# Exploring the interface between a minibinder and a peroxiredoxin

Target, a glutathione-dependent peroxiredoxin: MTPKTVPDVIFHTRVRNPALEGDNPFEWKDLSTADIFAGKRVVVFGLPGAFTPACSESHLPGYEWLYDEFIAAGIDRVICTAVNDAFVMFQWGKAQGIEKTMMLPDGNGDFAHGLGMLVDRSRQGMGKRSWRYSMLVEDGVITALFAEPGLQDNPAGVPVKVSDAETLLAHIREKE

Starting minibinder, 68 residues: QPVFPLSRSQLELMERSPAAVNYYMDRELPRRLAARRGGRSRPTPAERREFRRALLRYVRRRLRSYRV

A model of the two together, with the target as the first chain:
């Protein structure tokens, strides 16, 4: 069952610190659920994984394409999350030309698990992954959720049908 | 030359992201073909190539005008 509020978890992220010397000017930074969601109107979309076809060709580009319209509609953050570590999420965002969408690694699957969106993909050699969904979160409260139908382990595919950026933006604008 | 009603932010995204170009083309080309032909139409590979070429030419031209 989907909870009414976002799960209380720690995200293990990496951030650039220009004060660090040497070849790797990045450091680990833990962000809590509260660090991300407290007092904010946040759009979150979850997907099966970085560098996969539907995620790379449709889901992520759609949210980046409409980012300014989400901001104009009063959204504070647009967040892509997947069960991938910070190294993978960074490289995927770079390859996709992402500059505005926040790429949030849920590498242990704790956020997906707490949402009831963690599924087994072991038949594809992907381990456990996030289901495909989008949601509007207001001060940690889930006020809209668009999960793709057919939540199950080892699906044949999870296309973008209801979790796309246009559907969520239309929902947000309707409530204005 | 075709006109594409794109914001500066969208033009800049298309310049750096082939995925954004494909995202837009996959939505916009079928819409334009349907309007022209009076029904739903699947673009052919040749139609996709021609649209992409025209789109990228437009993007480059529009971005140059901002930078002058």
């Amino acid at each position: 069952m989907t909870p009414k509020t976002v799960p209380d978890v720690i995200f293990h992220t990496r951030v650039r610190n220009p004060a660090l010397e040497g070849d790797n000017p990045f450091e680990w930074k833990d962000l809590s659920t509260a660090d991300i969601f407290a007092g904010k109107r946040v759009v979150v979309f979850g997907l099966p994984g970085a560098f996969t076809p539907a995620c790379s060709e449709s889901h992520l580009p759609g949210y980046e394409w409409l980012y300014d319209e989400f901001i104009a509609a009063g959204i504070d953050r647009v967040i892509c999350t997947a069960v991938n570590d910070a190294f993978v999420m960074f490289q995927w965002g770079k390859a996709q030309g992402i500059e505005k969408t926040m790429m949030l690694p849920d590498g242990n699957g704790d956020f997906a698990h707490g949402l009831g969106m963690l599924v087994d993909r072991s038949r594809q050699g992907m381990g456990k992954r996030s289901w495909r969904y989008s949601m509007l979160v207001e001060d940690g409260v889930i006020t809209a959720l668009f999960a793709e139908p057919g939540l199950q382990d080892n699906p044949a595919g999870v296309p973008v049908k209801v979790s796309d950026a246009e559907t969520l933006l239309a929902h947000i604008r309707e409530k204005e | 030359q075709p006109v594409f009603p794109l914001s500066r932010s969208q033009l800049e995204l298309m310049e750096r992201s082939p995925a954004a170009v494909n995202y837009y083309m996959d939505r916009e080309l079928p819409r334009r073909l349907a309007a022209r032909r009076g029904g739903r139409s699947r673009p052919t590979p040749a139609e996709r190539r021609e649209f992409r070429r025209a789109l990228l030419r437009y993007v480059r031209r529009r971005l140059r005008s901002y930078r002058v």

The site was a largely helical surface around the target's W65. The binder's L6, Q10, L13, M14, A20, Y23 and Y24 gathered against this tryptophan, while its R16 and R27 formed salt bridges with nearby target glutamates.

All structures and binding outcomes here were computed, and none was measured. Each round modified the incumbent, meaning the best design so far, and was judged against it.

## The glutamates flanking the site

Round 1 made the replacement R27K. In a word, the predicted effect was neutral. On the binder's second helix, lysine kept arginine's salt bridge to the target's E166 and also packed against it, while binder Y23 gained a hydrogen bond to the same glutamate. Either positive side chain apparently served, and the starting design remained the incumbent.

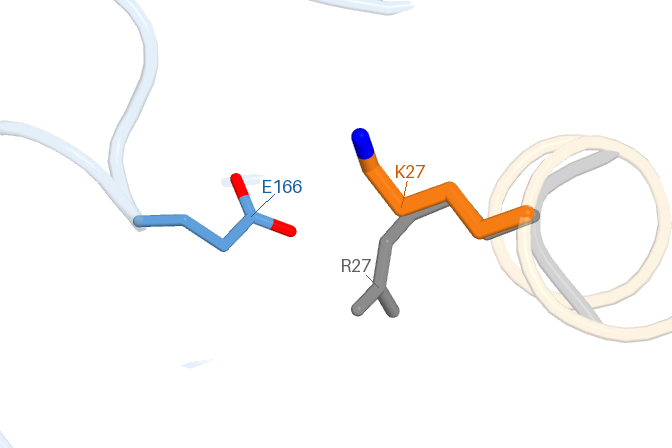
R27K beside E166, with the old side chain in gray, the new one in orange and the target in blue. The close-ups each come from a single predicted structure, whose polar contacts are dashed; some don't hold up in repeat predictions, and the text doesn't count them.

Round 2 combined R16K and S17Y. The predicted interaction suffered badly, and no reliable pose emerged. R16, on the first helix, had formed salt bridges with the target's E64 and E99 and a hydrogen bond to its G97 backbone. S17, in the following loop, had bonded to the target's Q96 backbone. Lysine offers fewer hydrogen bonds than arginine and tyrosine is much larger than serine, so either could have been responsible.

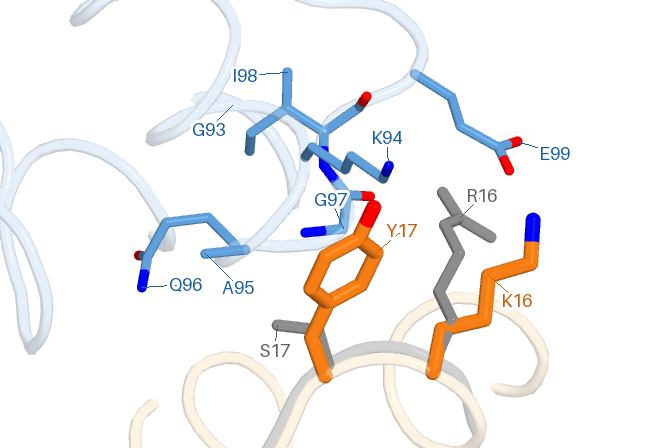
R16K and S17Y laid onto the earlier pose, near target residues G93 to E99.

Round 3 introduced Q10K, R16Y, A19P and R27P. Modelled engagement waned sharply, leaving the binder's position uncertain. The set removed both arginines that paired with target glutamates and put two prolines into the second helix. Proline lacks the backbone hydrogen that helices rely on, but no single cause could be isolated.

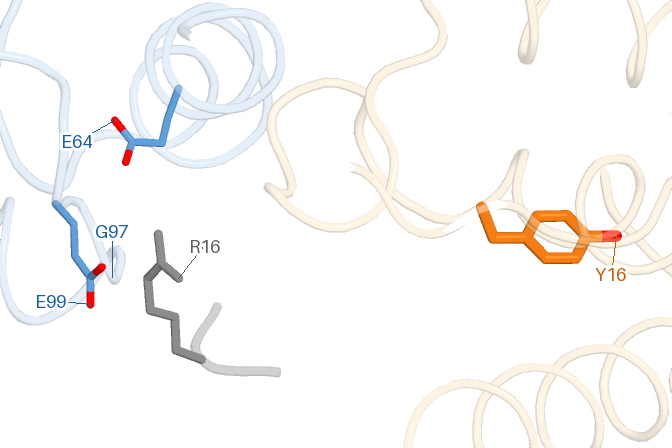
R16Y laid onto the earlier pose, near the target's E64, G97 and E99.

Round 4 tested R27Q alone. Here the replacement greatly lowered predicted binding, with no dependable pose. Glutamine can form hydrogen bonds but cannot make a salt bridge to the target's E166. Since lysine had been tolerated, positive charge seemed to matter at this position.

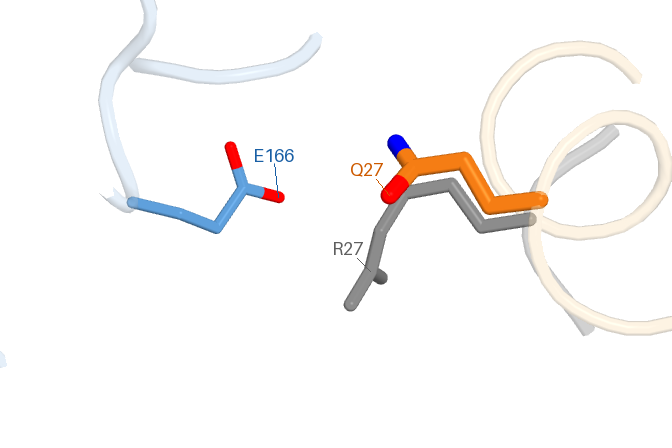
R27Q beside the target's E166.

## W65 and the margins of the site

Round 5 paired L13R with Y24H. The predicted verdict was far worse, and the binder could not be placed with confidence. L13 had rested on the target's E64 and W65, and Y24 on W65. A charged arginine and a smaller, polar histidine plausibly made a poorer covering for the tryptophan.

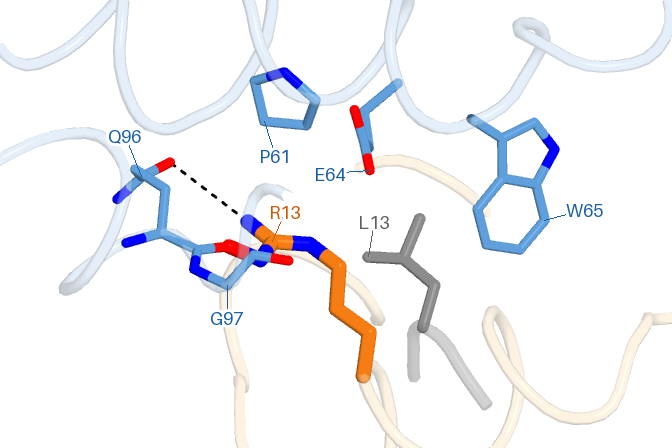
L13R among the target's P61, E64, W65, Q96 and G97.

Round 6 brought Q10Y and A19S. The computed interaction suffered heavily, again without a trustworthy pose. Q10 had packed on the target's W65, whereas A19 only grazed S56, P61 and Q96. Tyrosine may have crowded the site, or serine may have weakened the start of the second helix.

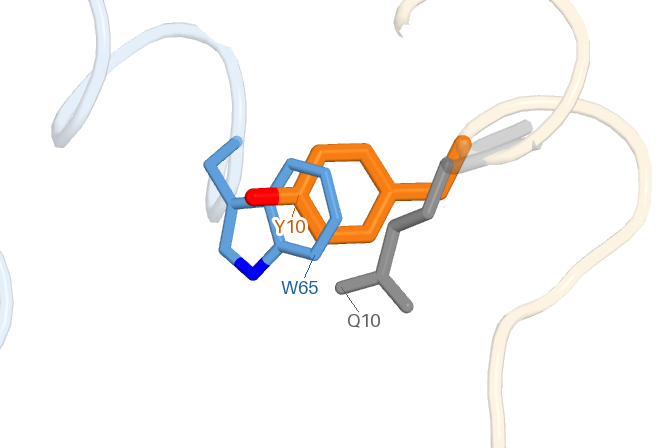
Q10Y laid onto the earlier pose, beside the target's W65.

Round 7 combined S9R, Q10A, A19V and Y24G. Predicted engagement fell steeply, and no clear binding position remained. S9 had hydrogen-bonded to the target's D68 and K100. Alanine and glycine stripped away side chains that had touched W65, a likely cost, though one inseparable from the other replacements.

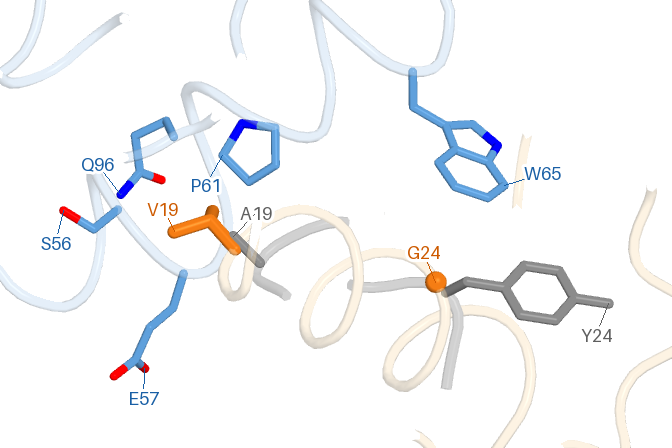
A19V and Y24G with the target's S56, E57, P61, W65 and Q96.

Round 8 tried Q1G. This kept predicted binding about steady, and the incumbent stayed. Neither residue at the binder's N-terminus made lasting contact with the target.

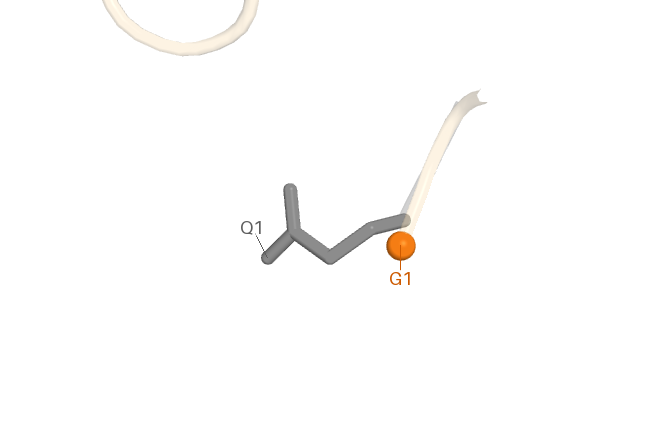
Q1G, with no target residue close enough to be drawn.

Round 9 introduced S9T, Q10E, R16K and Y24Q. In short, the prediction was much worse, with no credible pose. Glutamate brought negative charge to an already acidic site, and glutamine removed an aromatic ring from the target's W65. R16K had also appeared in round 2, but it was never tested alone.

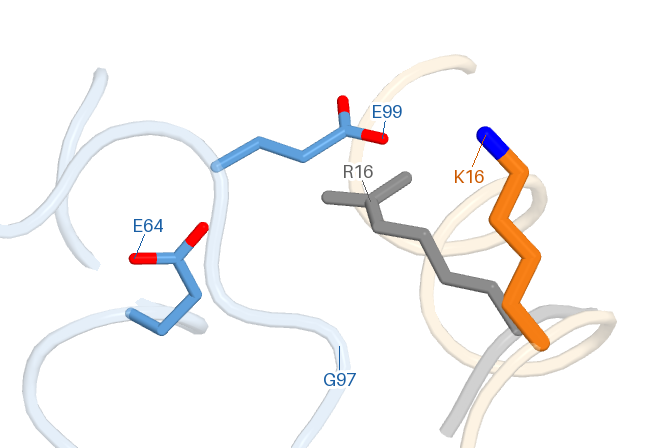
R16K laid onto the earlier pose, near the target's E64, G97 and E99.

Round 10 tested A19L. The predicted interaction suffered. Leucine packed against the target's S56, which alanine had only brushed, so added contact did not guarantee improvement. The contacts did not explain the loss, and the starting design was still the incumbent.

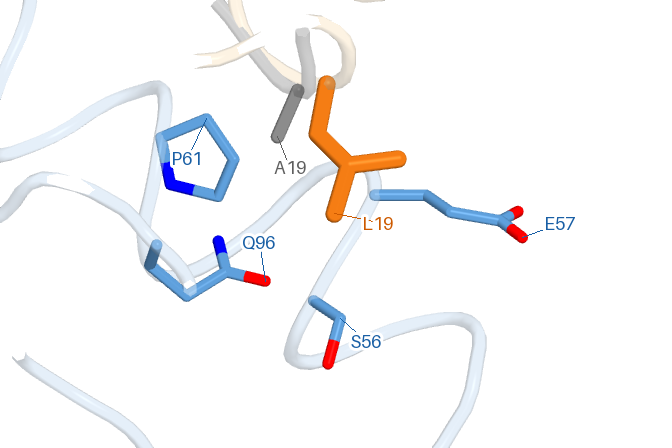
A19L near the target's S56, E57, P61 and Q96.

## The first helix against W65

Round 11 paired M14L with D26N. Predicted engagement intensified, and this variant became the incumbent. Leucine packed on the target's W65 as methionine had, while position 26 made no persistent contact before or after. The less flexible leucine may have fitted better, or removing a negative charge may have suited the acidic target. Both replacements were carried forward without either earning sole credit.

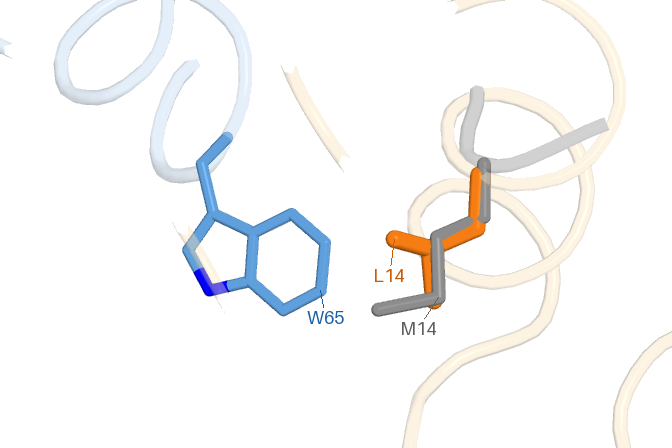
M14L against the target's W65.

Round 12 made the single replacement L13F. It raised predicted binding greatly and gave a new incumbent. Phenylalanine retained leucine's contacts with the target's E64 and W65 and also reached P61 and I98. Its broad, nonpolar ring probably filled this space more completely.

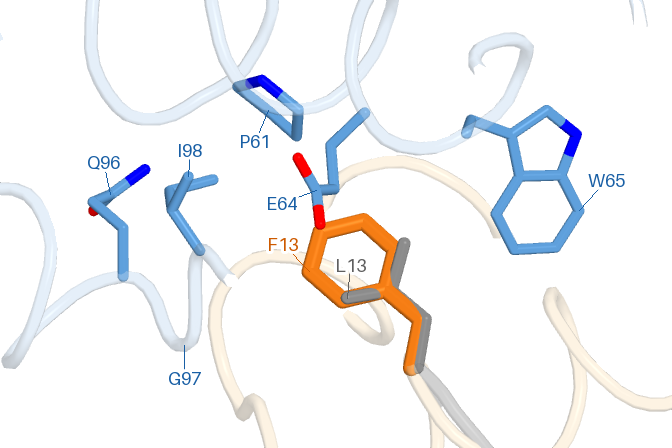
L13F among the target's P61, E64, W65, Q96, G97 and I98.

Round 13 combined L6F and L14K. The computed outcome, in brief, was far worse, and the pose became unreliable. Both leucines had lain against the target's W65, L6 from the loop preceding the first helix. Extra bulk at position 6 or charge at position 14 could have disrupted that packing.

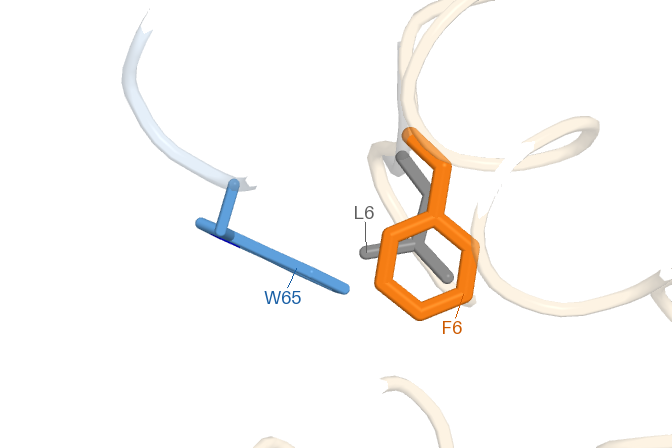
L6F beside the target's W65.

Round 14 tried L14F with S17R. The predicted interaction suffered severely. F14 still packed on the target's W65, and R17 exchanged serine's bond to the Q96 backbone for hydrogen bonds to Q96 and the S56 backbone. However, binder F13 lost its contact with W65 while gaining one with G97. The larger side chains may have pushed that ring out of place.

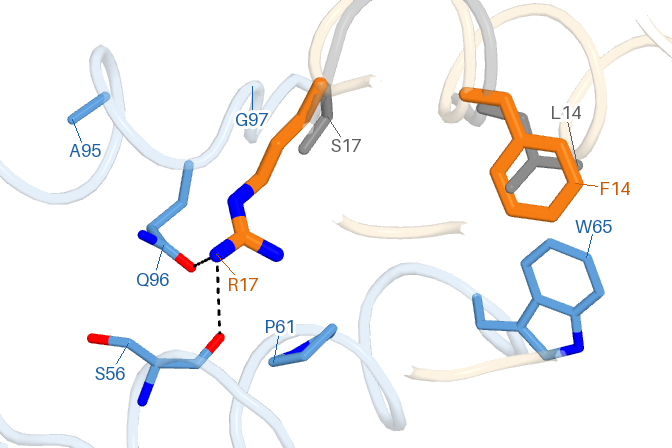
L14F and S17R with the target's S56, P61, W65, A95, Q96 and G97.

## The polar rim and the outer surface

Round 15 combined R27K with A34E. Modelled engagement persisted essentially unchanged, and neither replacement was kept. Position 34 remained out of steady contact, and this time K27 held no stable bridge to the target's E166. Any benefit of positive charge there therefore seemed not to require a fixed pairing.

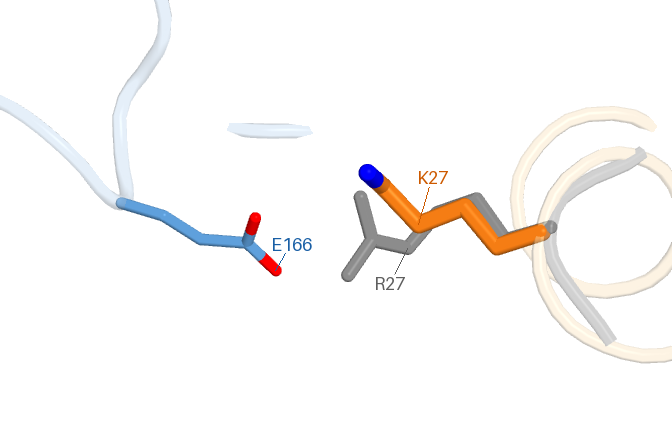
R27K near the target's E166.

Round 16 introduced V3T, P18D, R27K and V68Q. Here the set raised predicted binding, and all four passed into a new incumbent. K27 preserved the salt bridge to the target's E166, while the other positions had no sustained target contact. R27K had been neutral alone, and the contacts left the gain unexplained. Aspartate often stabilizes the start of a helix, so D18 may have helped indirectly.

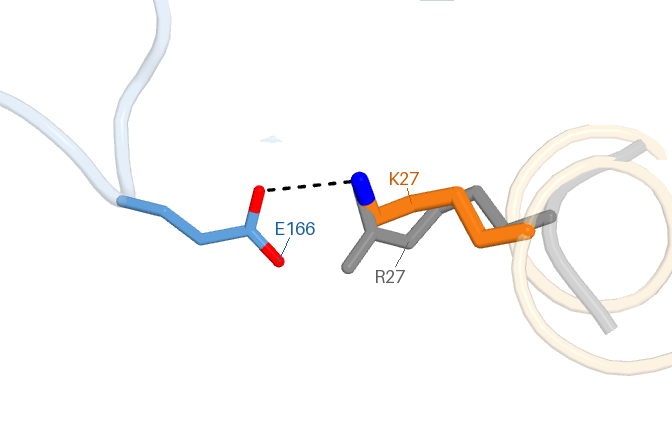
R27K and the target's E166.

Round 17 tested R16M. Summed up, its predicted effect was far worse. Methionine packed on the target's G97 and E99 but lost the salt bridges to E64 and E99 and the hydrogen bond to the G97 backbone. This isolated replacement suggested that arginine's charged tip mattered, in keeping with the earlier variants carrying lysine or tyrosine here.

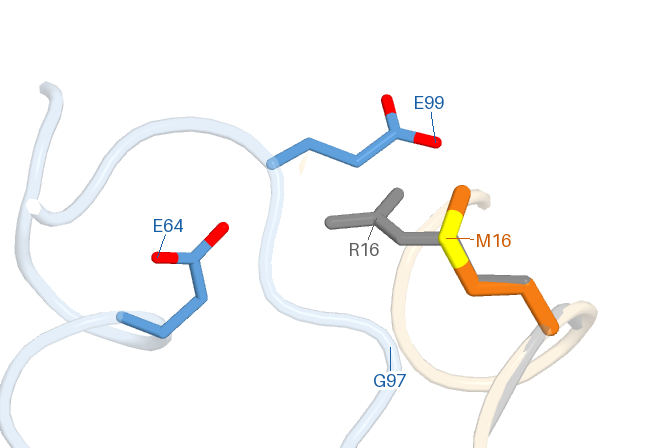
R16M near the target's E64, G97 and E99.

Round 18 tried S9Y. The predicted interaction was largely unaffected, so the incumbent stayed. Tyrosine gave up serine's hydrogen bond to the target's D68, formed one to E64, and packed on E64 and K100. The exchange apparently balanced out.

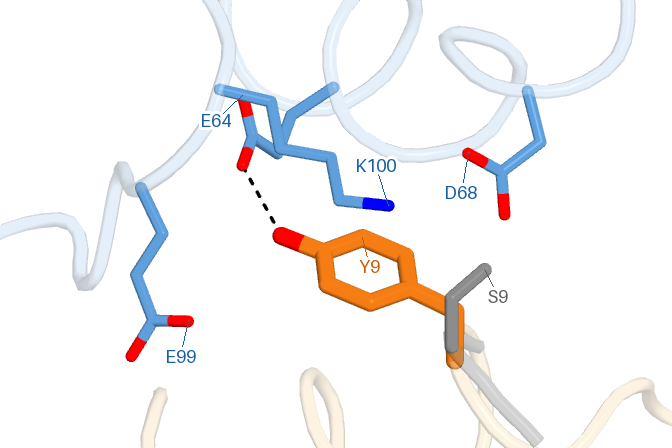
S9Y among the target's E64, D68, E99 and K100.

## The whole interface

The best design came from round 16 and carried V3T, L13F, M14L, P18D, D26N, R27K and V68Q. It was predicted to bind far better than the start, with a confidently modelled interface.

Final sequence: QPTFPLSRSQLEFLERSDAAVNYYMNKELPRRLAARRGGRSRPTPAERREFRRALLRYVRRRLRSYRQ

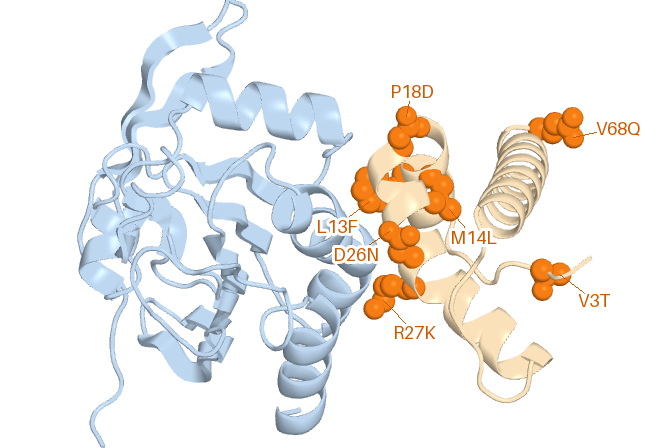
The final complex, with the target in pale blue, the binder in pale orange and side chains that differ from the start as orange spheres.

## What this target wants

The predictions favored a close, mostly nonpolar covering for the target's W65, supplied by the binder's L6, Q10, F13, L14, Y23 and Y24. Phenylalanine at position 13 gave the clearest single gain. Y23, which also spanned the target's S58, P61 and G62, was never varied.

Around that core, they favored arginine at binder position 16 for the target's E64, E99 and G97 backbone, and arginine or lysine at position 27 near E166. Position 9 accepted serine or tyrosine, while positions 17 and 19 were best left as serine and alanine.

The predictions argued against removing the positive charge at binder position 16 or 27, and against leucine at 19. With less certainty, because these replacements came in groups, they also disfavored new charges against W65, more bulk at 6, 10, 14 or 17, loss of Y24, and added prolines in the second helix.